The target was a PRC-barrel domain-containing protein from Bacteria candidate phyla.

Target sequence: MLKSITEIGNSRVIDFDDSRILGKVTNWIINPEQRKISAFLIKPTGLFKTTLAVSTMDVIEYGPKLIIVKNESALVAPQEVVHLPKLIRQRYKVLGNPVVTQANKKLGTVSELLFETIDSTIQRIYVEPNFLGALKQPDLIISADKIIQITPQKIVVQNDDYAWQPTKTTAIAAH

Starting nanobody sequence: EVQLVESGGGVVQPGGSLRLSCVASRIDLRLYSTAWYRQTPGNQRDWLATIFVLGLLNYADSVKGRFTVSRDNAKNTVYLQMNSLRPEDTALYYCRDLQYDYWGQGTLVTVSS

Modelled complex:
Amino acid sequence: MLKSITEIGNSRVIDFDDSRILGKVTNWIINPEQRKISAFLIKPTGLFKTTLAVSTMDVIEYGPKLIIVKNESALVAPQEVVHLPKLIRQRYKVLGNPVVTQANKKLGTVSELLFETIDSTIQRIYVEPNFLGALKQPDLIISADKIIQITPQKIVVQNDDYAWQPTKTTAIAAH
Amino acid sequence: EVQLVESGGGVVQPGGSLRLSCVASRIDLRLYSTAWYRQTPGNQRDWLATIFVLGLLNYADSVKGRFTVSRDNAKNTVYLQMNSLRPEDTALYYCRDLQYDYWGQGTLVTVSS
């Protein structure tokens, strides 16, 4: 099933064993080499709690505005998740980052990301174009197989014809 | 406004059965995880059972095998079937929506000899 990362970003974390609300998702961490969501960062329920992490491998189910884990043992210090401290320091944000082609053509900024819930792989990015004069264009949808590189500062995609197209109905009527 | 309303409470002898209902207004319970709790005076609410949004079920050890949670989509209702009731099951019973954290007002169950 495909899930929107922006929907997940305010989800409650619920344990399966006791149906307790454990906290809220505050961030997500991407592994650029695997093209996966590696973990969610969680603000635990309660005051003055330290941020914890849930590996995506420990998520049982994604629902509307919630994620379900087995129990509170799935919430661990970030250093207990393999490679997570390095990924956090490298700041692979993706959302809000510039998208460019291999030829350095600027396409816009990432406005949304869809991932597969079964294996946590990134499937699509949505690119909001920069304002071109007074006109706003619709988002581009770019399949993950066209992503060449994810860096902390930008996303590089294949050279391709990403020209914004009017709706199919409008384009057909014009011709 | 979302409201959860419990019903079906009453007085029953030990060993008896009751079925509690949780009906929601303005939300479709098929899209939410619903949990049952109970509370005795001066104590915290104890979790009993949950039906999760995709139909997974879980029960507290204290009620496993005696209580069953189910959902009737046509009636937008979640049920708690309580069997083999004991005097220690006497409590105010609540349903709770886990996504938005709404609670009902409760329905009283009294198990007395």
């Amino acid at each position: 099933m495909l899930k929107s990362i922006t929907e997940i970003g305010n989800s409650r974390v619920i344990d399966f064993d006791d149906s307790r609300i454990l906290g809220k998702v505050t961030n997500w961490i991407i592994n650029p080499e695997q093209r996966k969501i590696s973990a969610f960062l969680i603000k635990p329920t309660g005051l003055f709690k330290t941020t914890l992490a849930v590996s995506t491998m420990d998520v049982i189910e994604y629902g509307p505005k919630l994620i379900i884990v087995k129990n509170e043992s799935a919430l661990v210090a970030p250093q207990e998740v393999v490679h997570l401290p390095k990924l956090i320091r490298q700041r692979y944000k993706v959302l809000g980052n510039p998208v460019v082609t291999q030829a350095n053509k600027k396409l816009g900024t990432v406005s949304e990301l869809l991932f597969e819930t079964i294996d946590s792989t990134i499937q699509r990015i949505y690119v909001e174009p920069n304002f071109l004069g007074a006109l706003k264009q619709p988002d581009l949808i770019i399949s993950a197989d066209k992503i060449i590189q994810i860096t902390p500062q930008k996303i590089v995609v294949q050279n391709d014809d990403y020209a914004w197209q009017p709706t199919k109905t409008t384009a057909i009527a014009a011709h | 406004e979302v409201q959860l309303v419990e019903s079906g409470g009453g007085v029953v002898q030990p060993g008896g059965s009751l079925r509690l209902s949780c009906v929601a207004s303005r939300i479709d319970l098929r899209l939410y995880s619903t949990a049952w709790y109970r509370q005795t005076p001066g104590n915290q609410r104890d979790w009993l059972a949950t039906i999760f949004v995709l139909g997974l079920l879980n029960y507290a050890d204290s009620v496993k095998g005696r209580f069953t949670v189910s959902r009737d989509n046509a009636k937008n209702t979640v049920y708690l079937q309580m069997n083999s009731l004991r005097p220690e099951d006497t409590a105010l019973y609540y349903c709770r929506d886990l996504q938005y954290d709404y609670w009902g007002q409760g329905t009283l169950v009294t198990v007395s000899s």

All structures and outcomes here were computed rather than measured, so they are plausible but untested predictions.

## Mutant 1: S33A

Binder S33, in CDR1, only grazed target L66. With alanine there, the mutant ranked higher than the start and became the working design. A33 also just brushed L66, but binder V53 traded its contact with target P64 for a backbone hydrogen bond to target E61, and binder Y100 met target K65. The benefit was probably indirect.

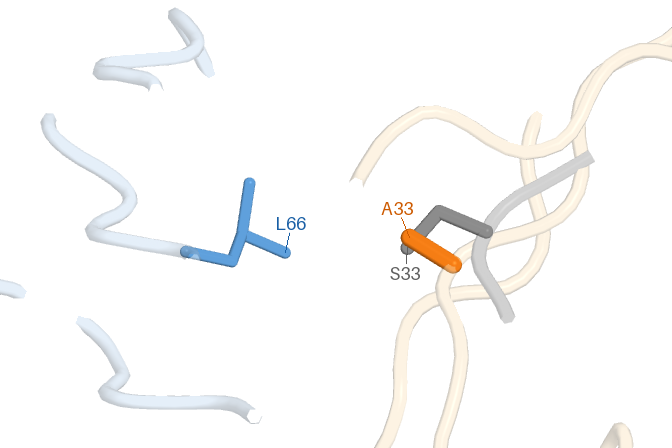
S33A beside target L66, with the old side chain gray, the new one orange and target residues blue. Each close-up shows one of several predicted models, with close polar atoms joined by dashes; the text goes by what most predictions agree on, which may be fewer bonds.

## Mutant 2: L54H

Binder L54, in CDR2, lay against target E61. Histidine scored level with the working design and was not kept. H54 also rested on E61 and hydrogen-bonded to it through its own backbone, which requires no particular side chain.

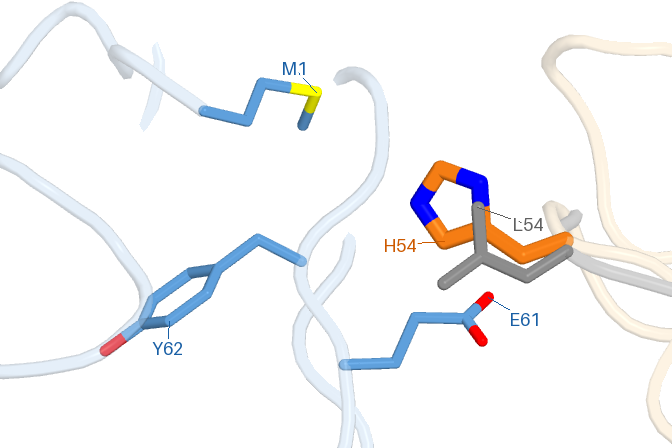
L54H with target M1, E61 and Y62.

## Mutant 3: F52I

The ring of binder F52, in CDR2, rested on target F16 and I68. Isoleucine made a far poorer predicted binder, which could not be placed reliably on the target. A smaller, branched side chain probably could not cover this hydrophobic patch as the flat ring had.

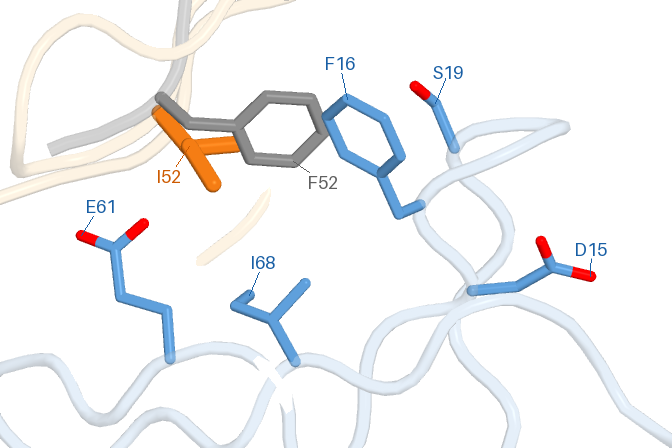
F52I with target F16, I68 and nearby residues.

## Mutant 4: L56F

Binder L56, also in CDR2, touched target F16. The phenylalanine mutant was predicted to bind more weakly than the working design. F56 still touched F16 and found no new partner; its rigid bulk may have fitted less well.

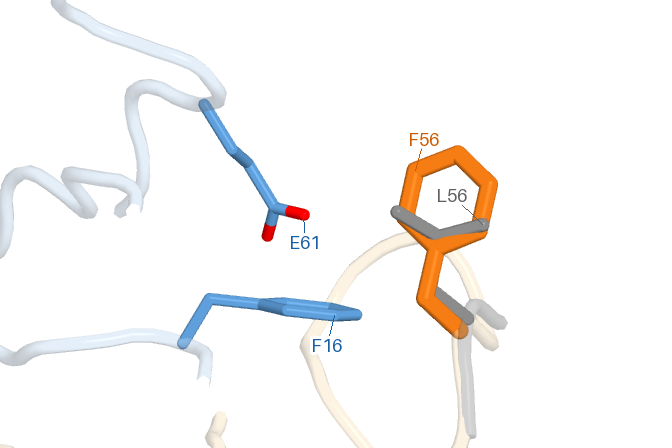
L56F with target F16 and E61.

## Mutant 5: D101F

In CDR3, binder D101 lay against target R12 and formed a salt bridge with it. Phenylalanine ranked far lower, leaving no dependable model of the complex. Replacing the arginine's charged partner with a hydrophobic ring was the likely cause.

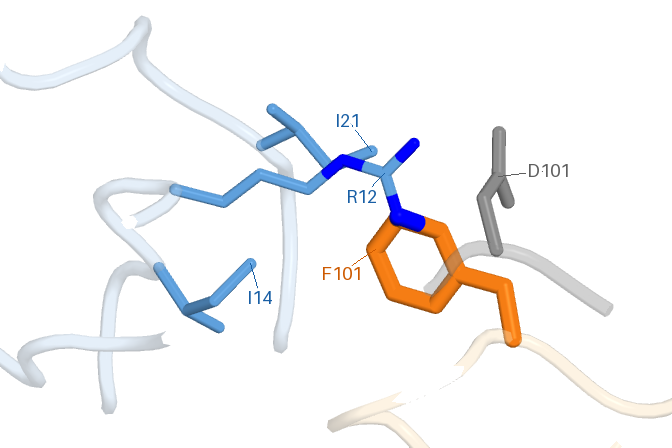
D101F with target R12, I14 and I21.

## Mutant 6: F52V+L56S

Binder F52 and L56 both contacted target F16, and F52 also reached target I68. The double mutant scored far below the working design, and its placement was uncertain. Both edits removed hydrophobic surface around F16. Given F52I, losing the ring may have been enough, though the serine's share was unknown.

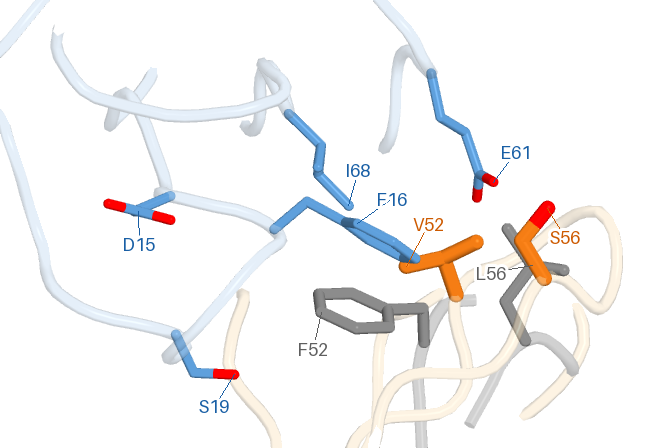
F52V+L56S with target F16, E61, I68 and their neighbours.

## Mutant 7: V53P+L56M

In CDR2, the backbone of binder V53 hydrogen-bonded to target E61, while binder L56 touched target F16. This mutant was predicted to bind more tightly and became the working design. P53 settled against target G63 and L66, M56 spanned target F16, I60 and E61, and binder L31 reached target P64. Proline may have steadied the loop while flexible methionine followed the surface, but neither edit was tested alone.

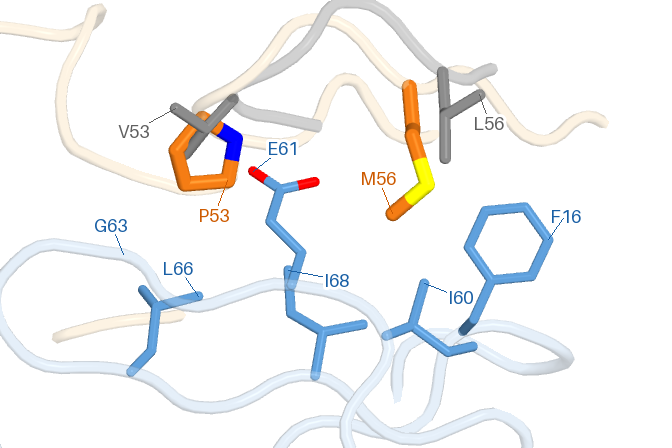
V53P+L56M with target F16, I60, E61, G63, L66 and I68.

## Mutant 8: A33S+N58M

Binder A33 lightly touched target L66. Binder N58, in CDR2, leaned on target F16 and hydrogen-bonded to the backbone of target F16 and D17. The mutant ranked far lower than the working design and had no trustworthy placement. Methionine could not supply those bonds, but the mutant also undid the helpful S33A, so both edits may have contributed.

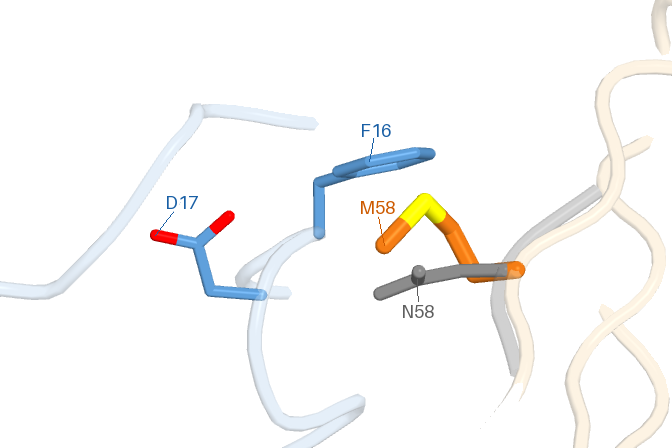
N58M with target F16 and D17, the mutant overlaid on the earlier design's pose.

## Mutant 9: N58D

This edit replaced the amide of binder N58, bonded to the backbone of target F16 and D17, with a similarly shaped carboxylate. Predicted binding was far weaker, and no reliable complex emerged. Aspartate cannot donate side-chain hydrogen bonds, and target D17 and D18 probably repelled it.

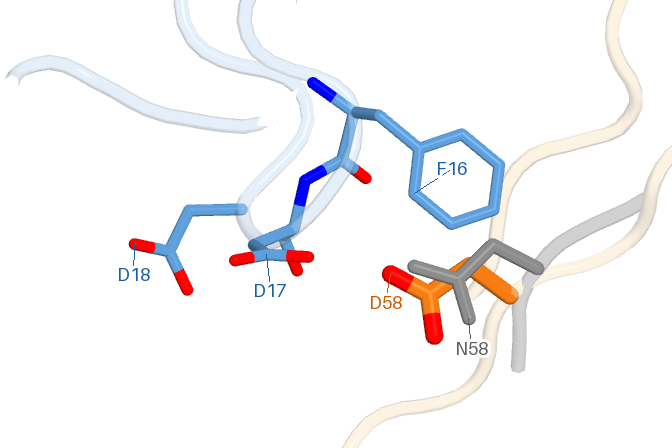
N58D with target F16, D17 and D18.

## Mutant 10: M56Y+Q99W

Binder M56 covered target F16, I60 and E61. Binder Q99, in CDR3, touched target K65 and L66 and hydrogen-bonded to target R12 and the K65 backbone. The mutant was a far poorer predicted binder, with its position unresolved. Either large ring could have crowded the interface.

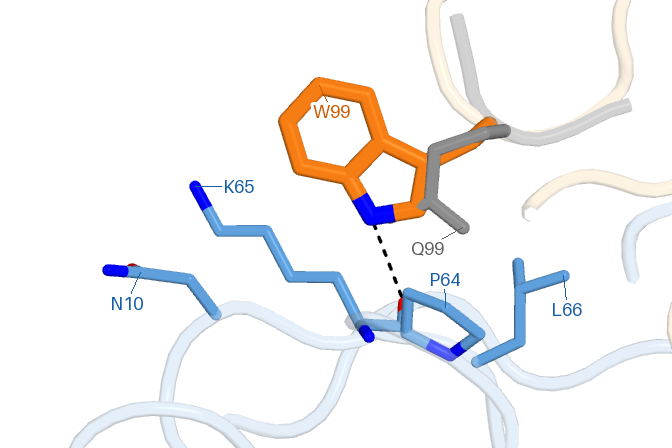
Q99W with target N10, P64, K65 and L66.

## Mutant 11: T50N+L54R

In CDR2, binder T50 hydrogen-bonded to target S19, and binder L54 contacted target M1 and E61. The pair ranked about even with the working design and was not carried forward. N50 kept the S19 bond and added one to the target F16 backbone, while R54 held E61 but not M1. Gains and losses may have cancelled.

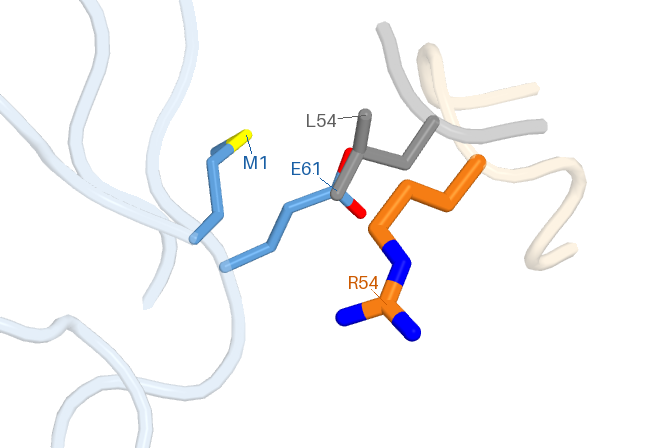
L54R with target M1 and E61.

## Mutant 12: Y32R

Binder Y32, in CDR1, had no consistent contact with the target. Predicted binding hardly changed with arginine, and tyrosine stayed. R32 found no partner either, which probably explained the indifference.

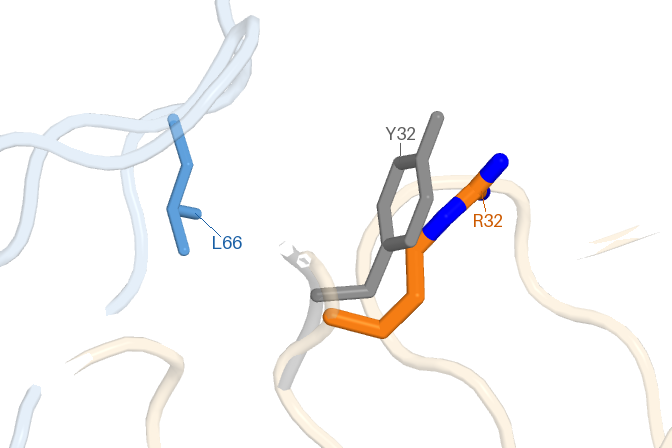
Y32R with target L66.

## Mutant 13: N58L

Leucine, similar in size but nonpolar, replaced binder N58 where it bonded to the backbone of target F16 and D17. The mutant scored far below the working design and could not be positioned with confidence. Leucine probably left those backbone groups without a hydrogen-bond partner.

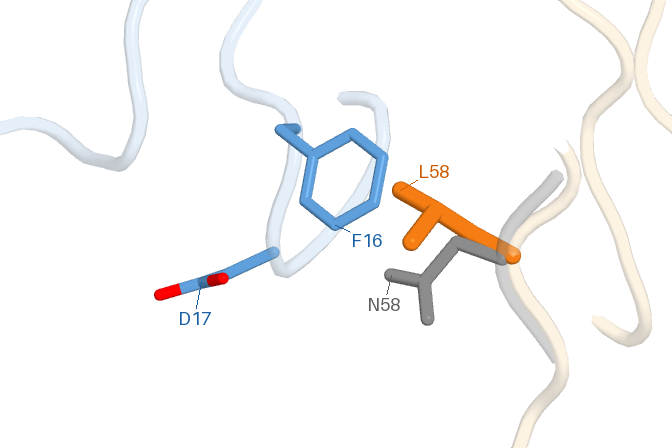
N58L with target F16 and D17, the mutant overlaid on the earlier design's pose.

## Mutant 14: N58K

Here a long, positive side chain replaced binder N58 beside target F16 and D17. The result was a poorer predicted binder. K58 touched both residues and formed a salt bridge with D17, which apparently did not repay the lost hydrogen bonds to their backbone.

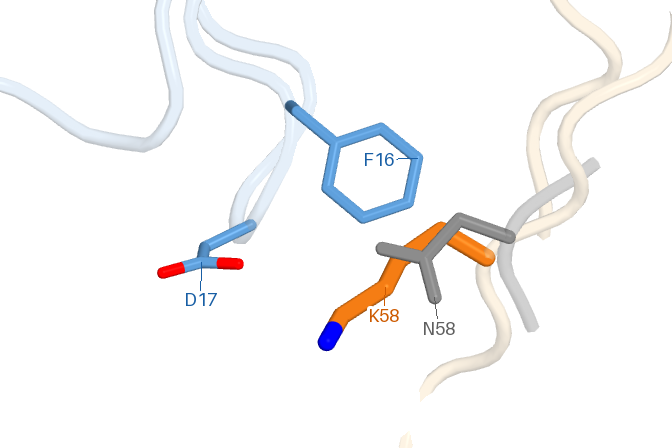
N58K with target F16 and D17.

## Mutant 15: N58T

Threonine put a hydroxyl where the amide of binder N58 had bonded to target F16 and D17. This mutant scored above the working design and replaced it. T58 preserved the bonds to the target backbone and the F16 contact. Binder W47 regained target D18, and the backbone of binder L98 bonded to target R12. A less flexible side chain may have made the same bonds at lower cost.

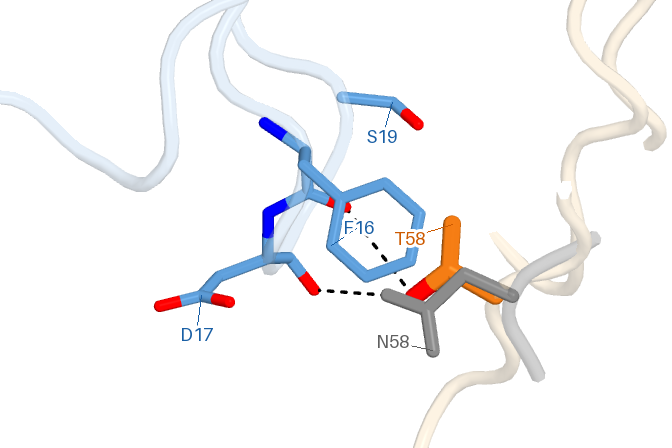
N58T with target F16, D17 and S19.

## Mutant 16: L98Y

Binder L98, in CDR3, sat on target I14 and made a backbone hydrogen bond to target R12. Tyrosine ranked lower. Y98 spread across target I14, S19, I21 and L66 and bonded to the S19 backbone, but the R12 bond disappeared, as did the bond from binder Q99 to target P64. The larger ring probably displaced the loop.

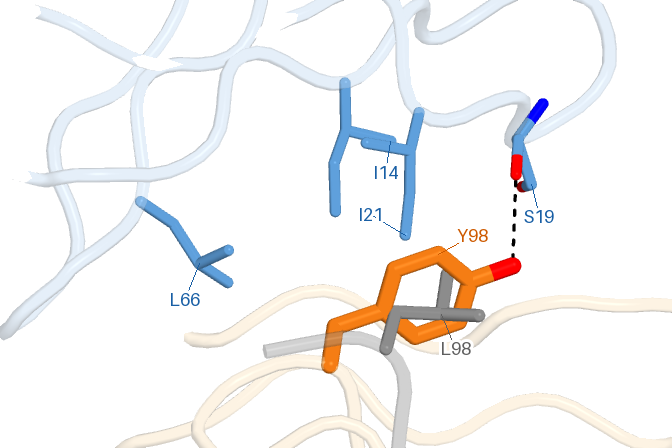
L98Y with target I14, S19, I21 and L66.

## Mutant 17: L54F+T58K

Binder L54 touched and hydrogen-bonded to target E61, while binder T58 held the backbone of target F16 and D17. The mutant was predicted to bind far more weakly. F54 stayed against E61 without the bond, K58 exchanged the backbone bonds for a D17 salt bridge, and binder M56 left target F16. Lysine probably hurt as before, but phenylalanine may have added to the loss.

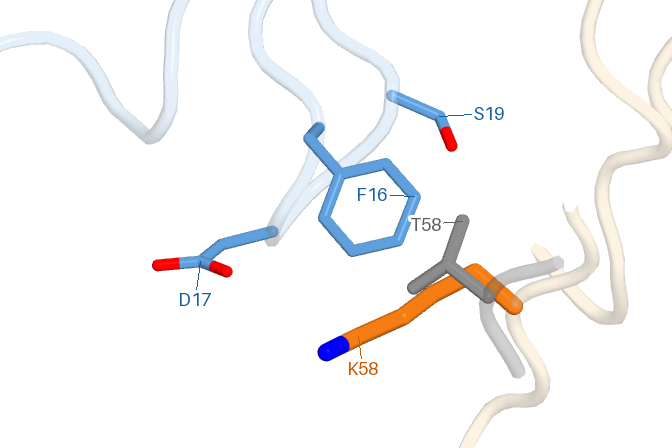
T58K with target F16, D17 and S19.

## Mutant 18: D28T

Binder D28, in CDR1, made no lasting target contact. Threonine scored below the working design. T28 made none either, and target K65 merely switched partners from binder Y100 to Q99. The contacts did not explain the drop.

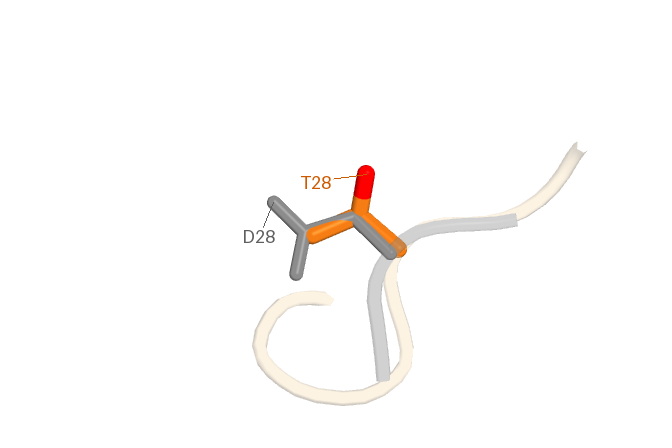
D28T, with no target residue near enough to draw.

## The final design and what the target wants

The best design was mutant 15, carrying S33A+V53P+L56M+N58T. It ranked far higher than the start, although its interface was predicted with only moderate confidence.

Final sequence: EVQLVESGGGVVQPGGSLRLSCVASRIDLRLYATAWYRQTPGNQRDWLATIFPLGMLTYADSVKGRFTVSRDNAKNTVYLQMNSLRPEDTALYYCRDLQYDYWGQGTLVTVSS

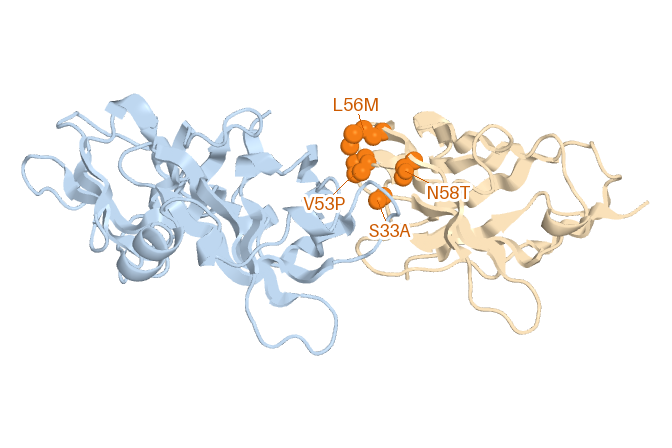
The final complex, with the target pale blue, the binder pale orange and side chains changed from the start as orange spheres.

The predictions favored a CDR2 built around target F16: an aromatic ring at binder position 52 against target F16 and I68, and a short, neutral hydrogen-bond donor at binder position 58 for the backbone of target F16 and D17. Threonine served best there, followed by asparagine. Binder P53 and M56 were favored as a pair, reaching target L66 and I60 respectively, and alanine was preferred to serine at binder position 33. Framework residue W47 and CDR2 residue T50 hydrogen-bonded to target S19.

In CDR3, the favored arrangement placed binder L98 on target I14, binder Q99 and Y100 along target P64 to L66, and acidic binder D101 opposite target R12. Binder position 32 tolerated arginine, and position 54 accepted histidine or, alongside T50N, arginine.

The predictions argued against shrinking binder F52, putting nonpolar or charged side chains at position 58, introducing aromatic rings at 56, 98 or 101 (and possibly 99), and making the D28T edit. Extra contacts or a new salt bridge did not improve predicted binding when they came at the expense of hydrogen bonds involving the backbone.